Seeing how single residues shape an antibody's contact with the Mis18-binding protein 1 SANTA domain

The target is the SANTA domain of human Mis18-binding protein 1: VQLQEWMIKSINNNTAICVEGKLIDVTNIYWHSNVIIERIEHNKLRTISGNVYILKGMIDQISMKEAGYPNYLIRKFMFGFPENWKE

The starting binder is an antibody Fv: VH: EVQLVESGAEVKKPGSSVKVSCKASGGTFSDYDISWVRQAPGQGLEWMGRITTLIGTTRYAQKFQGRVTITADESTSTAYMELSSLRSEDTAVYYCARFGSDPPTAYLDYWGQGTTVTVSS VL: QSALTQPASVSGSLGQSVTISCTGTSSDVVISKFLSWYQQHPGKAPNLMIYDTKRASGVSNRFSGSKSGNTASLTISGLQAEDEADYYCSSLASGSRTVFGGGTKLTVL

Predicted complex (target, then binder):
Amino acid sequence: VQLQEWMIKSINNNTAICVEGKLIDVTNIYWHSNVIIERIEHNKLRTISGNVYILKGMIDQISMKEAGYPNYLIRKFMFGFPENWKE
Amino acid sequence: EVQLVESGAEVKKPGSSVKVSCKASGGTFSDYDISWVRQAPGQGLEWMGRITTLIGTTRYAQKFQGRVTITADESTSTAYMELSSLRSEDTAVYYCARFGSDPPTAYLDYWGQGTTVTVSS
Amino acid sequence: QSALTQPASVSGSLGQSVTISCTGTSSDVVISKFLSWYQQHPGKAPNLMIYDTKRASGVSNRFSGSKSGNTASLTISGLQAEDEADYYCSSLASGSRTVFGGGTKLTVL
């Protein structure tokens, strides 16, 4: 699954993360992932159900700010998931 | 195996509200996106909205925006659809169905048996 | 009101084939990726038959789905009496909304 204009969402009292974004190659269809359990690469993630998500481009900073995420977190995930993403 | 069991039939007066439940069994409830679809007598299927149980986000059809509220309770594995300000044209069978979001297929693979709601004076 | 258009009815004789069409009438309906077909017998919940062009589990190989451009088709070969039902296509539209076609009543003659 490939997402553009993506953002992260903290769930389960900040113990888990999923991603949300627009599906590529279709018009204005938004999609959310299940819980992310593995960082394969900075832009390639695996969910608890085994599905692989590929993040295209930078994080959607406007949506992240509107959801109330602090700037340091937005910068940390600017280009994808850092190696210490669980922190 | 996934099963969706809905609450029983309801008879309501105009102006009141109805809340239909949809209890899921099989699988992990937080993996479920639950859609609500209704069907008036002799009419086609009409999508009302969907909840993503993992995050709690909802999407509603424009026609029902402001009258419908879809919720979920993970502790009981139950989704709810509440429709307010009922009118006679809201008489219908109300279905819940699982929406295929992981993997992203967008089909409705499991359906509840339907709940008949009758709105009459 | 629907962004997916189906014929109101189709008919066919026992043992023959019929095709039910489903056409997107708006550019924001995604037939190419998310189209599905449902069968509904009177008094029963809908049942998933085809997703994209693949049969759902337990569905007879007499049912097949195809698509071209803005149009998807459900073809039922070797018509049997139990195939008499209402058939709906469905897809996603802009804003990740589910849309249904108006439904097609299949009569087996």

Binder residues carry H: for the heavy chain or L: for the light chain, and target residues have no prefix. Numbering runs sequentially along each chain, not by an antibody scheme. All structures and outcomes here are computed predictions, untested by experiment.

The site is mostly strands with their adjoining loops. In CDR-H3, H:Phe99, H:Ser101 and H:Pro104 gather around Trp31, while H:Asp102 hydrogen-bonds to Ser49 and Asn51. CDR-H1 and CDR-H2 meet His32 and Asn34, and the light chain touches Leu23, Val26 and the stretch from Asn28 to Tyr30. This design is the current lead until another beats it.

Step 1. Compared with the current lead, does the version with H:S101F and L:A93W have improved binding?

Prediction: No, binding is on a par, and neither swap is kept. H:Ser101 lies against Trp31 and makes a backbone hydrogen bond to it. Phenylalanine gives up that bond but also reaches His32 and Asn34, while H:Asp31 and H:Leu54 lose Asn34 and H:Phe99 loses Trp31. Gains and losses may cancel. In CDR-L3, L:Trp93 only grazes Ile29, as alanine does.

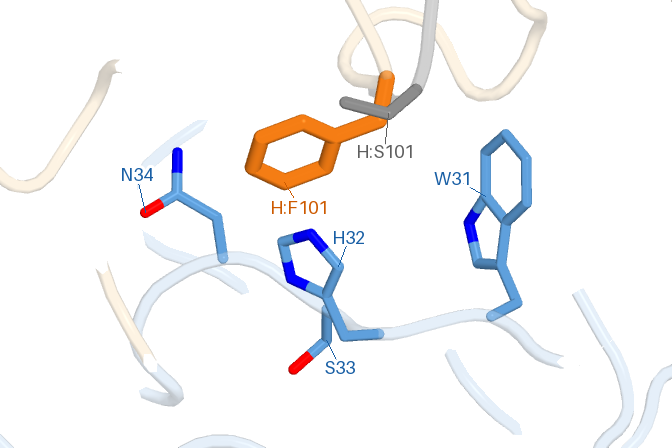
H:S101F beside target Trp31, His32, Ser33 and Asn34, with the old side chain gray, the new one orange and target residues blue. Here and below, any dashes link polar atoms that lie close in one sampled model; the text counts only contacts that most of the models share.

Step 2. Is binding better after H:T105Y, or not?

Prediction: Not better but worse, so threonine stays. Either side chain at this CDR-H3 position merely brushes Trp31, but with tyrosine, H:Phe99 and H:Ser101 both lose their hold on that residue. The bulky ring probably rearranges the loop, and new contacts from H:Asp102 do not compensate.

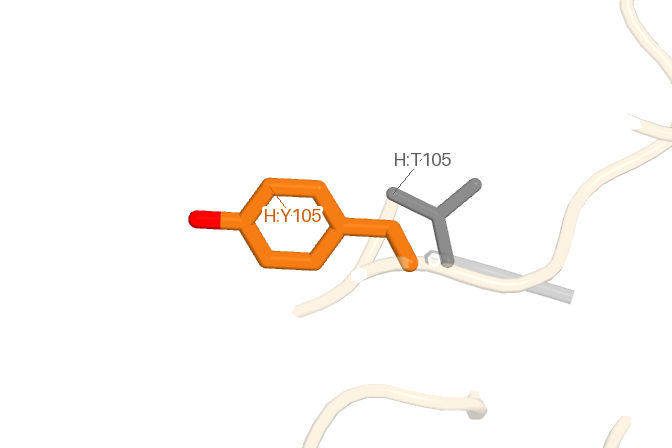
H:T105Y, with no target residue near enough to draw.

Step 3. How does binding shift, if at all, with H:G100F?

Prediction: It doesn't shift, and glycine stays. This CDR-H3 position goes from skimming Trp31 to skimming Ser49, so the added ring finds little to rest on. Nearby hydrogen bonds change partners, with His32 losing H:Asp33 and gaining H:Ser101.

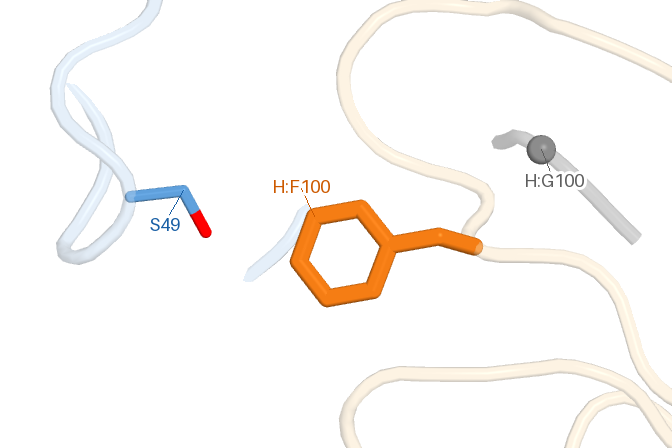
H:G100F beside target Ser49.

Step 4. What do H:T52A and L:G95L do to the strength of the complex?

Prediction: They strengthen it, and both enter the current lead. In CDR-H2, H:Ala52 still rests on His32 but lacks threonine's hydrogen bond to it. In CDR-L3, L:Leu95 keeps glycine's main-chain hydrogen bond with Asn28. These contacts do not explain the gain. Replacing a flexible glycine may steady the loop, but neither swap can be credited alone.

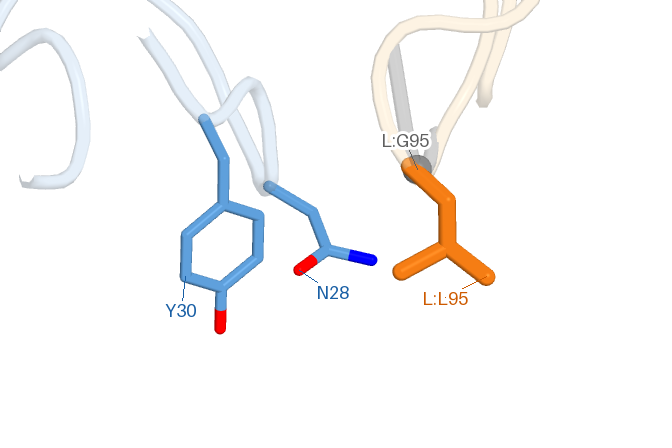
L:G95L beside target Asn28 and Tyr30.

Step 5. Should H:S101A and H:T105S go into the affinity-maturation round?

Prediction: Optional; binding seems unaffected, and they are left out. H:Ala101 retains both the packing and the backbone hydrogen bond with Trp31, suggesting that the serine hydroxyl contributes little. H:Ser105 is as marginal to Trp31 as threonine. H:Arg59 gains a salt bridge to Glu20, while H:Asp102 loses its bond to Ser49.

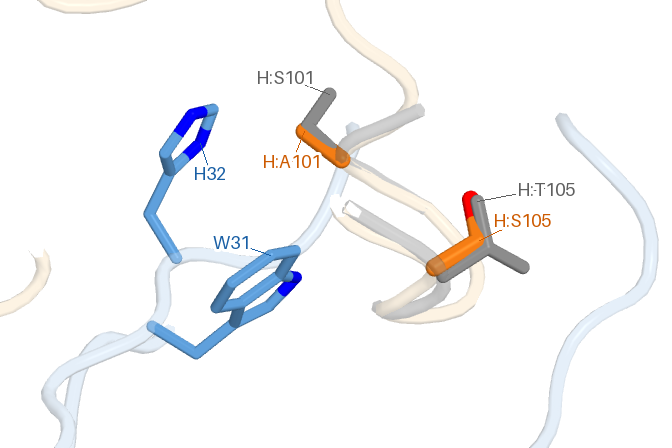
H:S101A and H:T105S with target Trp31 and His32.

Step 6. Does the version with H:D31Q and H:I55N bind better than the current lead?

Prediction: No, binding declines, and both are dropped. In CDR-H1, H:Gln31 touches Asn34 without aspartate's hydrogen bond. In CDR-H2, the lead's H:Ile55 lies against Lys9 and His32; asparagine keeps Lys9 and bonds to Glu20 but leaves His32. Either loss could matter, since a new polar contact often does little more than replace a bond to water.

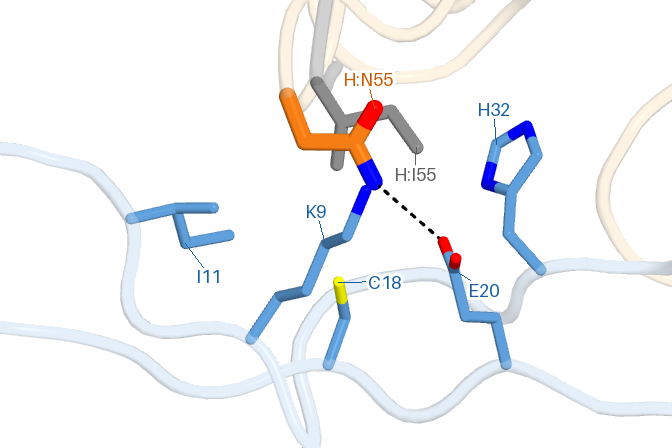
H:I55N among target Lys9, Ile11, Cys18, Glu20 and His32.

Step 7. Is binding better after H:I55L and H:A106L, or not?

Prediction: It is far worse, and the lead stands. Beforehand, H:Ile55 contacts Lys9 and His32, and H:Ala106 in CDR-H3 just reaches Trp31. The variant cannot be placed reliably on the target, so its contacts are unknown and neither leucine can be singled out.

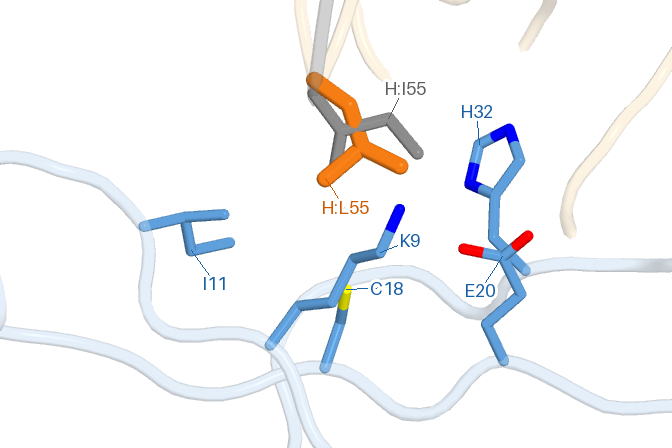
H:I55L with target Lys9, Ile11, Cys18, Glu20 and His32.

Step 8. How, if at all, does binding move with H:P104W?

Prediction: It holds level, and proline stays. H:Pro104 sits against Val1 and Trp31, whereas tryptophan sits against Val1 and Asn51. The larger side chain seems to exchange one contact surface for another, with mixed gains and losses elsewhere.

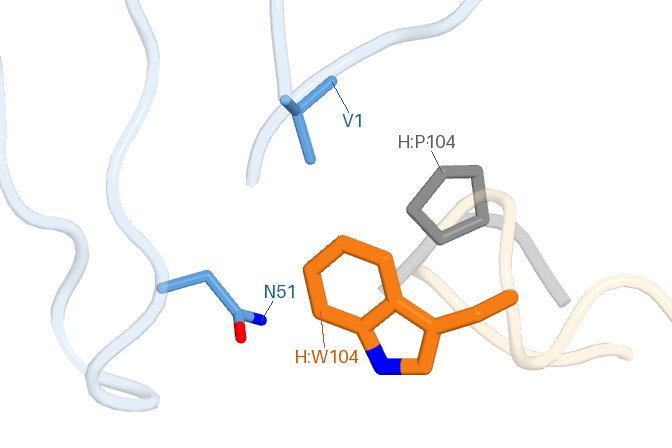
H:P104W near target Val1 and Asn51, with the old binder laid onto the new pose.

Step 9. What does L:S96N do to the strength of the complex?

Prediction: It weakens it, so serine stays. In CDR-L3, asparagine preserves serine's hydrogen bond to the Tyr30 backbone and adds packing on that residue. Across the interface, however, H:Asp33 loses its bond to His32, H:Ala52 leaves His32 and H:Leu54 leaves Cys18. Fitting a larger residue here may nudge the heavy chain out of place.

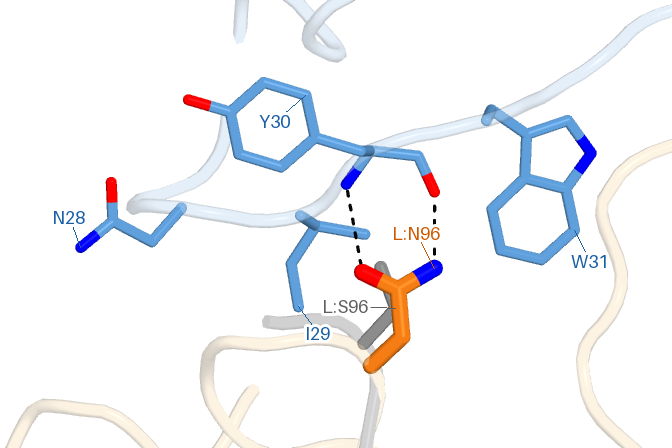
L:S96N beside target Asn28, Ile29, Tyr30 and Trp31.

Step 10. Should H:G100Y and H:P103V go into the affinity-maturation round?

Prediction: Optional; binding seems unchanged, and neither is carried forward. Both CDR-H3 positions go from glancing to direct contact, as H:Tyr100 hydrogen-bonds to Ser49 and H:Val103 settles against Asn51. But H:Asp102 loses its own Ser49 bond, and CDR-L1 loses packing on Leu23 and Val26, plausibly offsetting the gains.

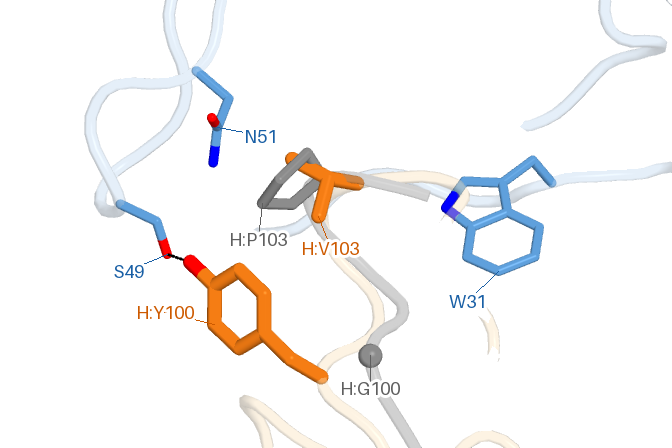
H:P103V and H:G100Y with target Trp31, Ser49 and Asn51.

Step 11. Against the current lead, does the H:P104Y version have improved binding?

Prediction: No, it is on a par, and proline again stays. Tyrosine keeps Trp31 and trades Val1 for Leu23, which L:Phe34 in turn loses. As with tryptophan, an aromatic ring here appears to redistribute contacts without net benefit.

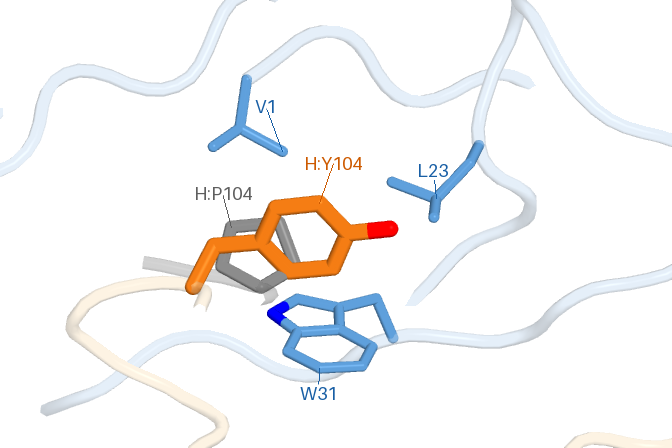
H:P104Y near target Val1, Leu23 and Trp31.

Step 12. Is binding better after H:F99Y and H:G100Y, or not?

Prediction: Not better; it is unchanged, as is the lead. H:Tyr99 leans on Trp31 just as phenylalanine does, so the shared ring seems sufficient. H:Tyr100, like glycine, scarcely meets Trp31, and this time it only grazes Ser49.

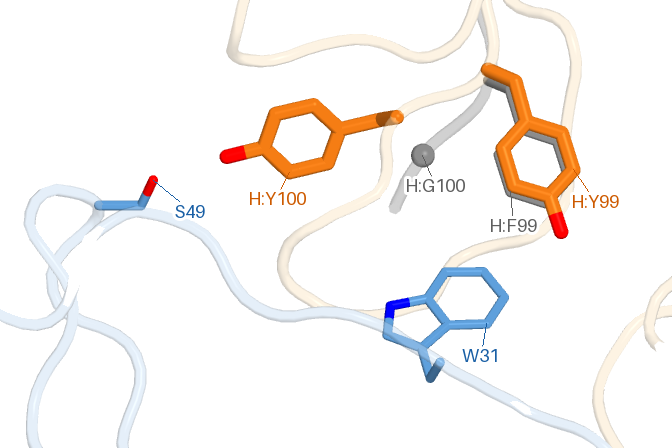
H:F99Y and H:G100Y with target Trp31 and Ser49.

Step 13. How does binding shift, if at all, with H:T105V?

Prediction: It doesn't shift, and threonine stays. Valine has nearly the same shape and the same faint contact with Trp31. Added contacts elsewhere, including the salt bridge from H:Arg59 to Glu20, bring no clear benefit. With serine and valine tolerated but tyrosine not, size seems to matter more here than polarity.

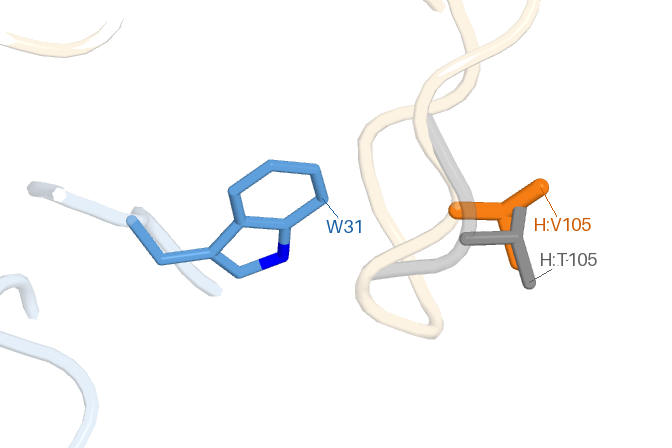
H:T105V beside target Trp31.

Step 14. What does H:S101I do to the strength of the complex?

Prediction: It strengthens it slightly and joins the current lead. Isoleucine keeps serine's backbone hydrogen bond and packing with Trp31, and extends to His32. A larger nonpolar side chain can cover both rings, which may be why it helps where alanine, in its paired swap, does not.

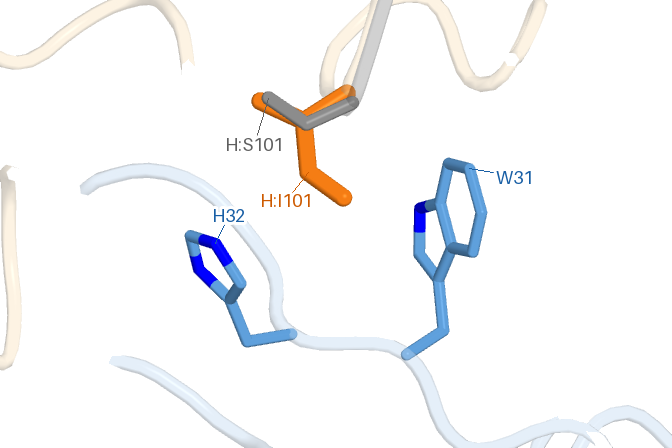
H:S101I beside target Trp31 and His32.

Step 15. Should H:I101F go into the affinity-maturation round?

Prediction: Yes; it seems to boost binding slightly, and it is kept. Phenylalanine forfeits the backbone bond but spreads beyond Trp31 and His32 to Ser33 and Asn34, and the broader contact probably outweighs that loss. The same residue brings no gain in step 1, where it comes with L:A93W and without the step 4 swaps, so its value may depend on context.

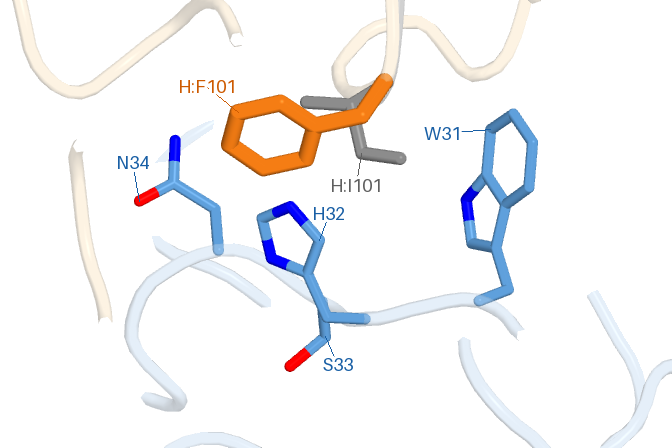
H:I101F beside target Trp31, His32, Ser33 and Asn34.

Step 16. Does the version with L:L95S and L:S96L improve on the current lead's binding?

Prediction: No, binding declines sharply, and both are discarded. L:Ser95 loses the main-chain bond with Asn28. L:Leu96 presses against Tyr30 and Trp31 but has no hydroxyl to bond to the Tyr30 backbone. Nonpolar contact seems a poor substitute for these CDR-L3 hydrogen bonds, though the two swaps' effects cannot be separated.

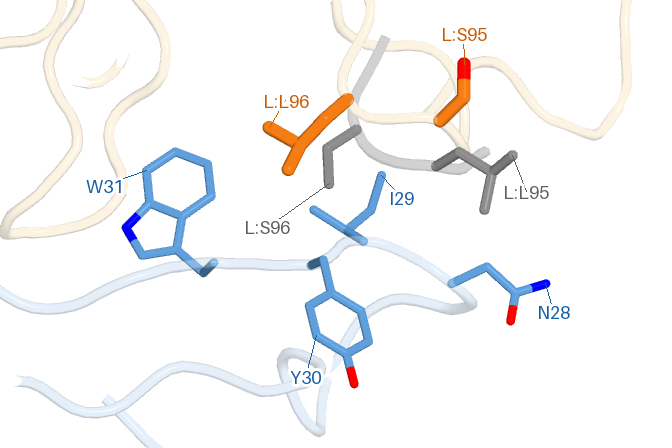
L:S96L and L:L95S with target Asn28, Ile29, Tyr30 and Trp31.

Step 17. Is binding better after H:A106W, or not?

Prediction: It is much worse, so alanine stays. In the current lead, H:Ala106 already nestles against Trp31. Tryptophan touches it too, but H:Asp33 loses its bond to His32, H:Ala52 leaves His32 and H:Ile55 leaves Lys9. The bulk probably pries the heavy chain away, a reading that also fits the leucine variant in step 7.

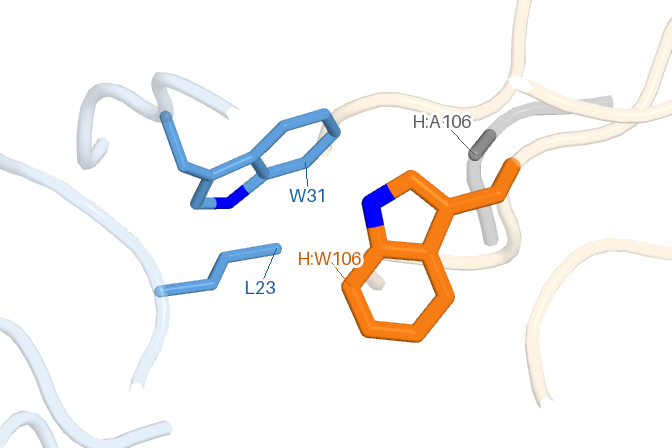
H:A106W near target Leu23 and Trp31.

The best design overall is the one from step 15, carrying H:T52A, H:S101F and L:G95L: VH: EVQLVESGAEVKKPGSSVKVSCKASGGTFSDYDISWVRQAPGQGLEWMGRIATLIGTTRYAQKFQGRVTITADESTSTAYMELSSLRSEDTAVYYCARFGFDPPTAYLDYWGQGTTVTVSS VL: QSALTQPASVSGSLGQSVTISCTGTSSDVVISKFLSWYQQHPGKAPNLMIYDTKRASGVSNRFSGSKSGNTASLTISGLQAEDEADYYCSSLASLSRTVFGGGTKLTVL

It is predicted to bind far better than the starting design, with moderate confidence in the modelled interface.

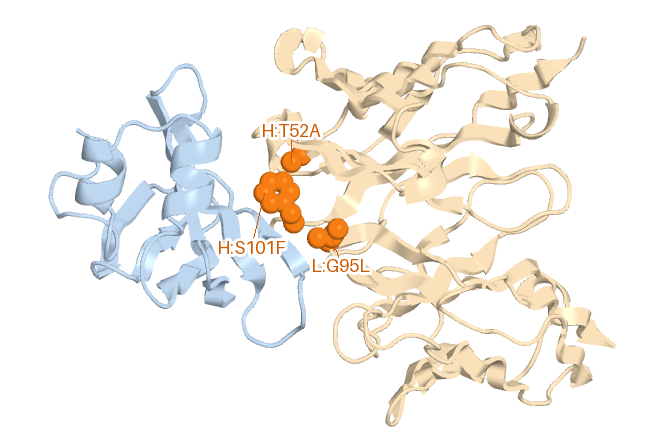
The final complex, with the target pale blue, the binder pale orange and the side chains that differ from the start as orange spheres.

The predictions favor a binder that closely surrounds the target's Trp31 and His32. A large nonpolar side chain suits H:101, with phenylalanine slightly ahead of isoleucine, alongside an aromatic ring at H:99 and a small residue at H:106. H:Asp33, H:Ala52 and H:Ile55 meet His32, while H:Asp31 and H:Asp102 supply hydrogen bonds to Asn34. In the light chain, they favor preserving the main-chain bond from L:Leu95 to Asn28 and the small hydroxyl side chain of L:Ser96 at the Tyr30 backbone. H:Ala52 and L:Leu95 are supported only as a pair.

Aromatic rings at H:100 or H:104 offer no predicted gain. The predictions argue against bulk at H:105, H:106 and L:96 and, less certainly because the evidence comes from paired swaps, against replacing H:Asp31 or H:Ile55.